The target is glutathione peroxidase from Saccharomycetales.

Target sequence: MSSFYDLAPLNKKGEPFSFSQLKGKVVLIVNVASECGFTPQYKELEELYKKHKEAGLEIIGFPCNQFGHQEQGTDEEIGQFCKLNYGVTFPILKKINVNGAEADPVYEYLKSQKSGIMGFKGIKWNFEKFLVDRNGKVHDRYSSLTKPHSIENTIVSLLNEKAAL

Starting binder sequence: GLRREMRRRLREIKRRLKSMSAEEKRRALRELYKLVKEFARENPKEIYLMLLEGVRFSVREMEKHPDDEEDVENRLMAVAALMEEALQ

In silico complex, binder last:
Amino acid sequence: MSSFYDLAPLNKKGEPFSFSQLKGKVVLIVNVASECGFTPQYKELEELYKKHKEAGLEIIGFPCNQFGHQEQGTDEEIGQFCKLNYGVTFPILKKINVNGAEADPVYEYLKSQKSGIMGFKGIKWNFEKFLVDRNGKVHDRYSSLTKPHSIENTIVSLLNEKAAL
Amino acid sequence: GLRREMRRRLREIKRRLKSMSAEEKRRALRELYKLVKEFARENPKEIYLMLLEGVRFSVREMEKHPDDEEDVENRLMAVAALMEEALQ
């Protein structure tokens, strides 16, 4: 049994979201910005989710503020653009830390399974992605610079694999 | 060119990171920001614009907390790693 399925982070209401319900699904886990910068990635993630959820894709977003807040400025258009309301249909769970002593157990587990570029284990920016196969094994880790659509062929390949019983 | 200069700076940082003072790390991060800004202006591809946005925020956050030496090192390492990825 994979320890991935033993994880139970909190949803926005503070209730456990047990990962045991994800058994057999391909899961894409992303730390997301509540306030900035990568709005096109939200759109691409939602497109992947809509396209593949019936085939077994789950996407889970964790809001995280560890990578900065916009300074208070007069850039209302940028601020509006950066202050996403989570207009996506995949689960967005409770805001967490992904690095440091207070990092959520989900991210401690994910980081233990895949190192980033140059062997750097810490999460570098928002929109890093972890792809987990149907058996709860972390298949790959992608940086913030990897567009969600570029992961689609790998997602489809994993969706076509059978879950172990 | 500017691409070669960026690669040269990344190699230097990789070699010297453990011996750099916090002030040297801050200066290096500011210098990387200037290079990325000029590179993205001349090469406005989406990946380089994403890199520029991230480096700009990283510098701004570093300036808010100048006494946090571990934060400066982590930001410099993260920026260097993402620049190397973008330049491949």

All structures and binding effects here are computed rather than measured, so experiments might show otherwise.

The mutant with A to S at position 81 is predicted to keep about the affinity of its parent, the starting design. That design cannot be placed on the target with confidence. S81, in the binder's fourth helix, lies against target I117, but this brings no clear benefit and the change is dropped.

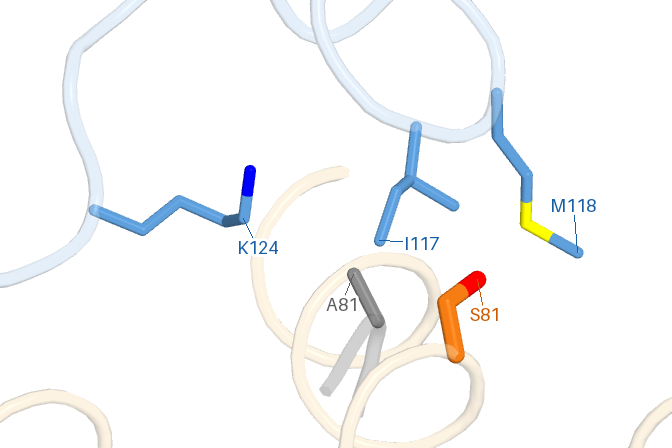
A to S at position 81 near target I117, M118 and K124, with the old side chain gray, the new one orange and target residues blue. The close-ups each come from a single predicted structure, whose polar contacts are dashed; the text follows the consensus of the predictions, so the two can differ.

G to I at position 54 makes for a far better binder in the prediction. Where the parent has no reliable placement, the mutant sets I54, in the third helix, against target F38 and W125. A branched hydrocarbon side chain can cover aromatic rings as glycine cannot, which probably anchors the helix. This mutant becomes the parent.

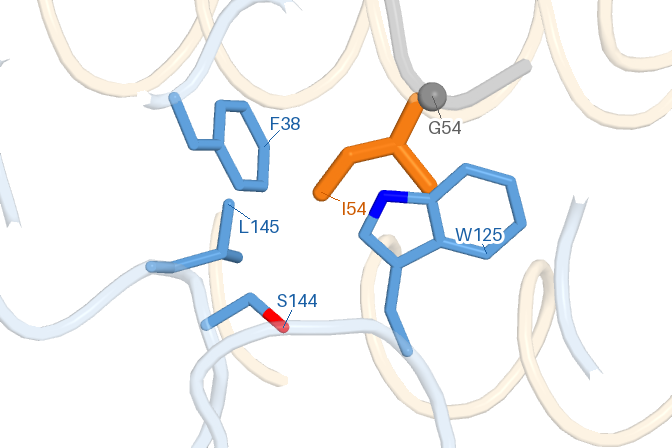
G to I at position 54, with target F38, W125, S144 and L145.

With I to N at position 54, the binder's modelled hold on the target is weaker. N54 stays against target W125 and forms a hydrogen bond to the backbone of target K124, but loses target F38. Other contacts rearrange too, with binder E46 and E61 leaving target K147 and G68. The hydrogen bond apparently does not repay the loss of nonpolar surface, and I54 stays.

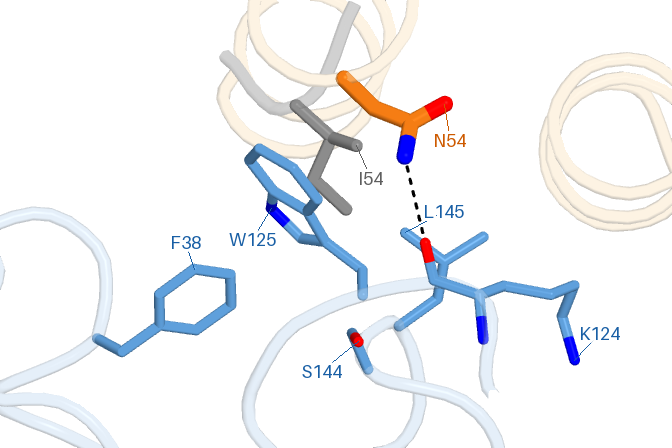
I to N at position 54, with target F38, K124 and W125.

Changing M to A at position 50 and A to L at position 80 is about neutral for predicted binding. Binder position 50, in the third helix, trades target L145 for F38, while position 80, in the fourth, loses its contact with target M118. Binder E61 gains a hydrogen bond to target H69. Gains and losses may cancel, and neither change is kept.

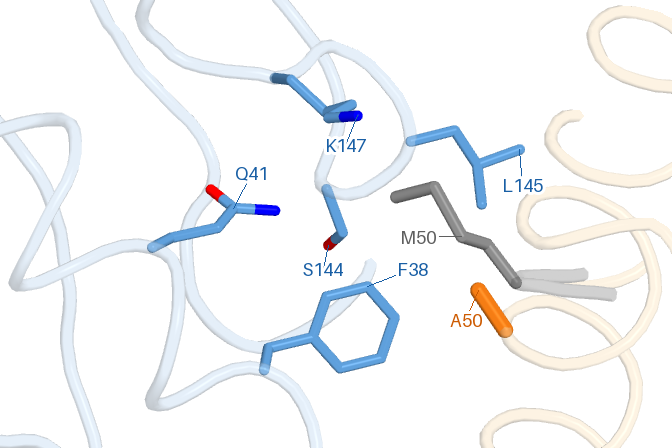
M to A at position 50, with target F38, S144 and L145.

According to the prediction, the mutant with E to D at position 53 and E to F at position 84 binds better than the parent. Binder E53 only grazes target G37, and D53 has no lasting contact. In the fourth helix, E84 meets target M118, whereas F84 meets both I117 and M118. An aromatic ring should suit these nonpolar loop residues better than a carboxylate, though the two changes are not tested apart. Both pass into the new parent.

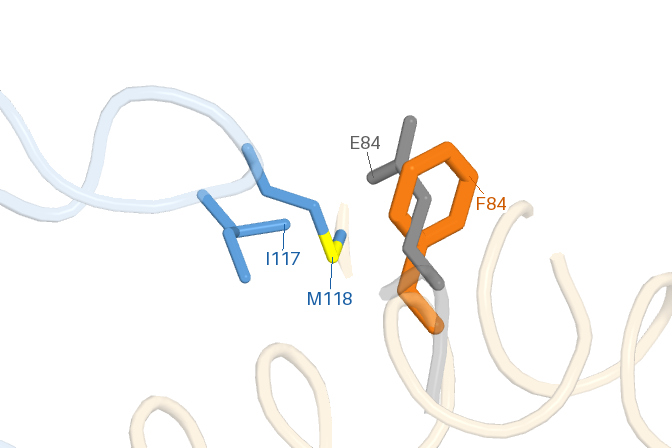
E to F at position 84, with target I117 and M118.

The mutant with L to S at position 82 and E to H at position 85 is expected to lose much of its affinity. In the parent, L82 rests against target K124 and L145, which the small, polar serine hardly reaches. H85 keeps the contacts of E85 with target I117 and L145 but lacks its hydrogen bond to target S143. Either loss in the fourth helix could be responsible, and both changes are discarded.

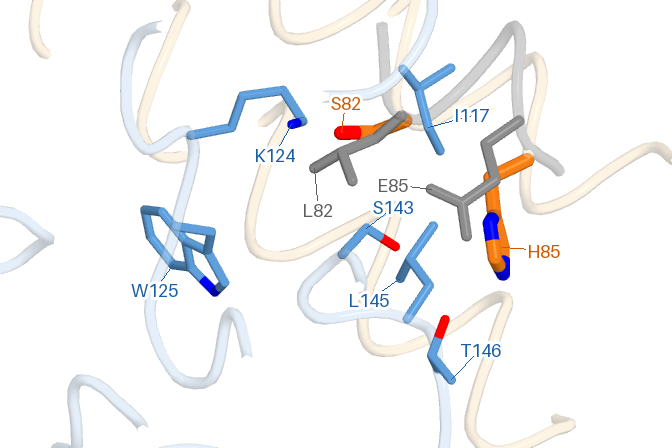
L to S at position 82 and E to H at position 85, with target I117, K124, S143 and L145.

A to D at position 78 yields a far worse binder in the model. Binder A78, in the fourth helix, sits against target K124. Although aspartate might seem a natural partner for that lysine, the mutant has no dependable placement on the target. The site may not accommodate a larger, charged side chain, and alanine is retained.

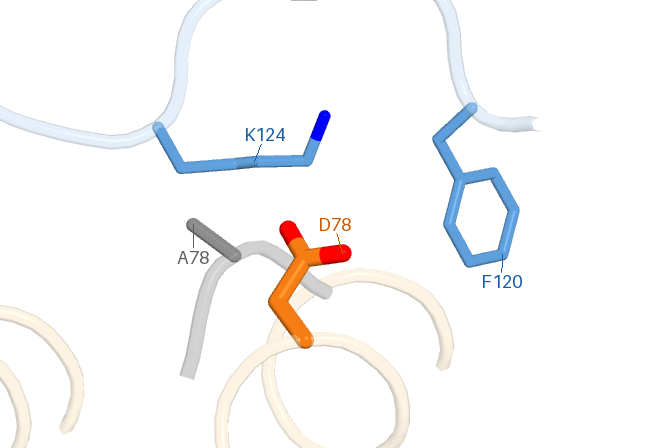
A to D at position 78, with target F120 and K124.

With K to I at position 14 and F to N at position 57, the computed hold on the target is essentially unchanged. Binder position 14, in the first helix, touches target M118 with either side chain. Position 57, in the third, keeps target W125 but loses target I78, and binder A81 leaves target I117. These losses seem tolerable, at least in this combination, and the parent stays as it is.

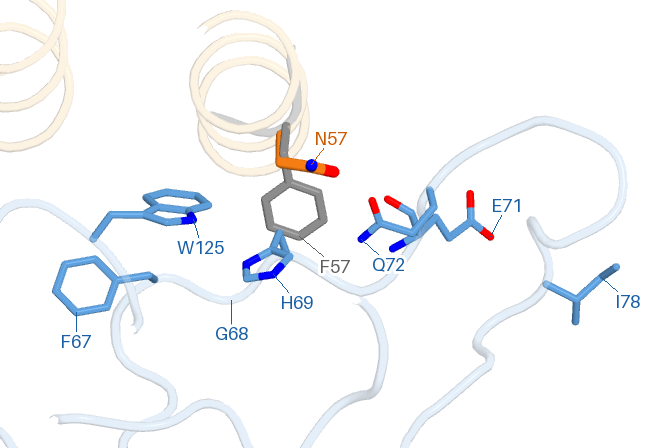
F to N at position 57, with target F67, H69, I78 and W125.

Changing I to M at position 47 and M to F at position 77 hurts predicted binding. Binder position 47 still meets target L145, and F77 adds target M118 to the contact that M77 makes with F120. The binder shifts on the target and picks up further contacts, including binder F57 with target F67. The contacts do not explain the decline, and neither change is kept.

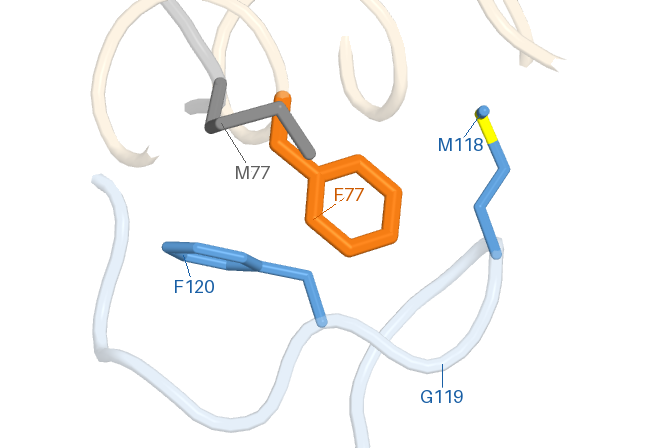
M to F at position 77, with target M118, G119 and F120.

The prediction has the mutant with I to G at position 54 binding far worse than the parent. I54 lies against target W125, whereas glycine only brushes W125 and F38, and binder E85 also loses target L145. Glycine leaves the aromatic surface uncovered and tends to loosen a helix, either of which could contribute. Isoleucine evidently still matters after the changes at positions 53 and 84, and it remains.

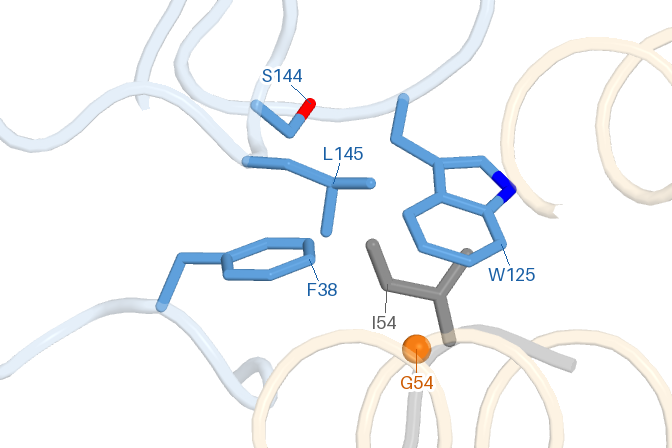
I to G at position 54, with target F38 and W125.

The mutant with L to F at position 82 and E to D at position 85 is predicted to suffer a large loss of affinity. F82 keeps target L145 but loses K124, while D85 preserves the contacts of glutamate, including the hydrogen bond to target S143. The binder shifts, and the salt bridge between binder E46 and target K147 breaks. The bulky ring may fit poorly, or the shorter acid may pull the helix out of place. The pair is discarded.

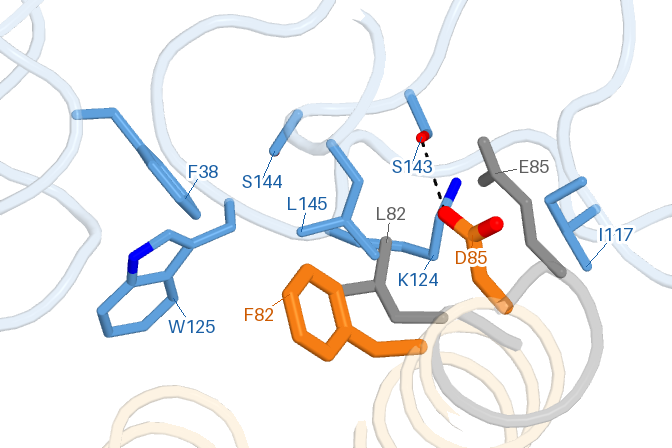
L to F at position 82 and E to D at position 85, with target I117, K124, S143 and L145.

K to R at position 64 with E to L at position 85 makes for a much poorer predicted binder. Binder K64, in the third helix, has only a glancing contact with target E71, while E85 lies between target I117 and L145 and hydrogen-bonds to S143. The mutant cannot be docked with confidence. Leucine cannot form that bond, which makes it the likelier cause, although the arginine is not ruled out. Neither is retained.

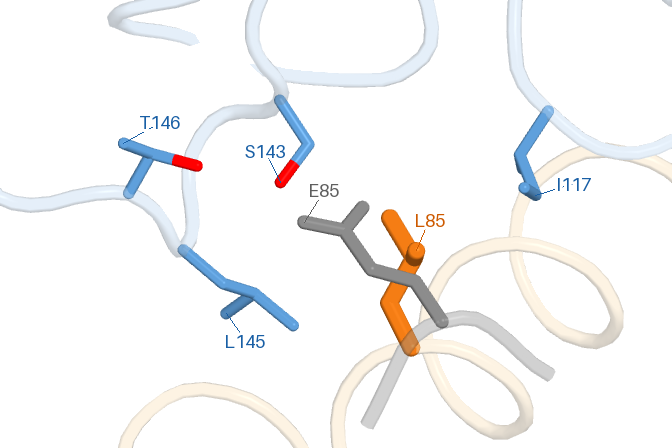
E to L at position 85, with target I117, S143 and L145.

With E to Y at position 85, the modelled hold on the target is far weaker. The contacts of E85 with target I117, S143 and L145 give way to an uncertain placement of the whole binder. Since this change is made alone, it shows that position 85 is sensitive in its own right. Tyrosine can form hydrogen bonds, but probably lacks the shape to replace glutamate here, and E85 stays.

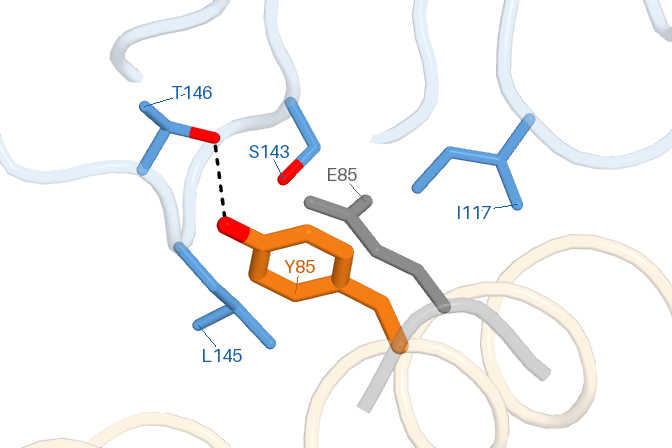
E to Y at position 85, with target I117, S143 and L145.

Changing A to K at position 78 badly hurts computed binding. Binder K78 still touches target K124, but the binder shifts, bringing its M50 against target F38. The neighbouring lysines may repel each other, yet aspartate also fares badly here, so limited room or intolerance of any charge is the more consistent inference. Alanine stays.

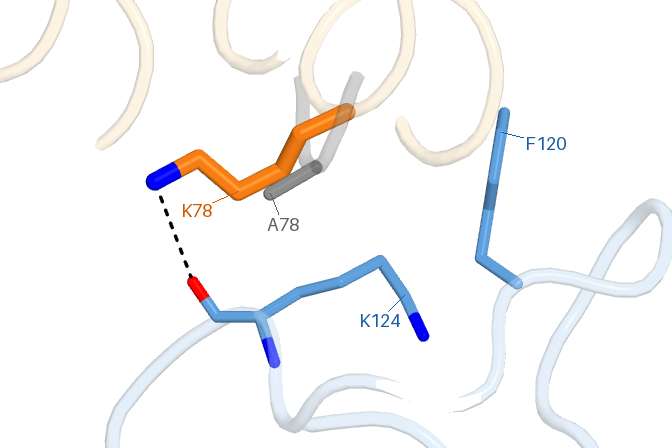
A to K at position 78, with target F120 and K124.

According to the model, the mutant with R to Y at position 75 and E to K at position 85 binds far worse than the parent. Binder R75, in the fourth helix, only skims target Q66, F67 and W125, while E85 supplies the hydrogen bond to target S143. No trustworthy placement emerges for the mutant. Reversing the charge at the sensitive position 85 is a plausible cause, though the tyrosine may contribute, and both changes are dropped.

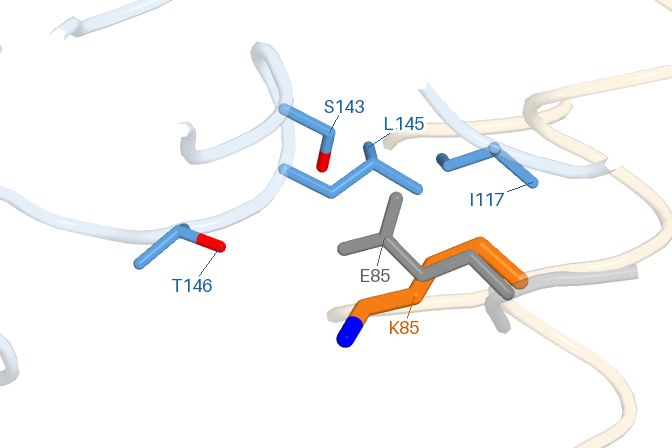
E to K at position 85, with target I117, S143 and L145.

The mutant with V to A at position 55 and A to E at position 81 is predicted to gain affinity. Binder position 55 has no persistent target contact before or after. A81 touches only target I117, but E81 reaches along the target loop, hydrogen-bonding to the backbone of I117, M118, G119 and F120 and forming a salt bridge with target K124. Elsewhere, binder F57 gains target F67, while binder E46 and M50 lose target K147 and L145. A carboxylate is well suited to backbone NH groups beside a lysine, so E81 probably drives the gain, although it is not tested alone. Both changes are kept.

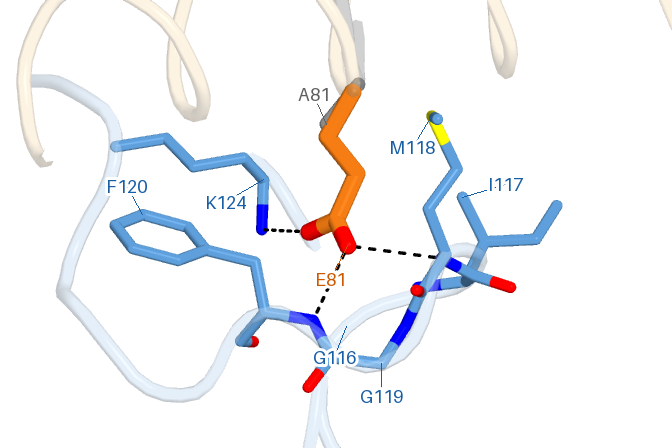
A to E at position 81, with the target loop from G116 to F120 and target K124.

This mutant is the best design overall, with a confidently modelled interface and far better predicted binding than the start. It carries E to D at position 53, G to I at position 54, V to A at position 55, A to E at position 81 and E to F at position 84.

Final binder sequence: GLRREMRRRLREIKRRLKSMSAEEKRRALRELYKLVKEFARENPKEIYLMLLDIARFSVREMEKHPDDEEDVENRLMAVAELMFEALQ

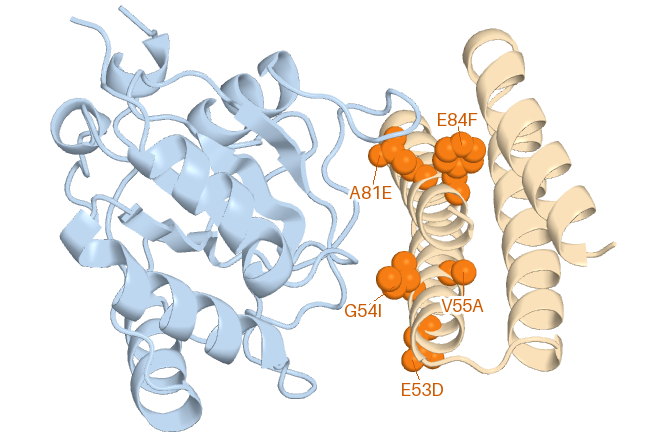
The whole final complex, with the target pale blue, the binder pale orange and the side chains that differ from the start as orange spheres.

The predictions favor a binder whose third and fourth helices cover the nonpolar residues of the target's loops and place acids at specific polar sites. The clearest requirement is a branched, nonpolar side chain at binder position 54, against target W125, where isoleucine outperforms asparagine and glycine. Glutamate is favored at position 85, by target S143, and at position 81, where it meets the loop backbone and target K124. Position 78 seems to need a small, uncharged residue. On the evidence of paired changes, leucine suits position 82, by target K124 and L145, and phenylalanine suits position 84, against target I117 and M118.

The interface is completed by binder I47 on target L145, binder N74 and M77 on target F120, binder F57 on target F67 to H69 and W125, and binder K14 on target M118, though positions 14 and 57 appear more forgiving. The predictions argue against charge at position 78 and against replacing I54, L82 or E85, since every mutant that does so fares worse. They also caution against counting on an added contact, which can accompany a shifted binder and weaker predicted binding.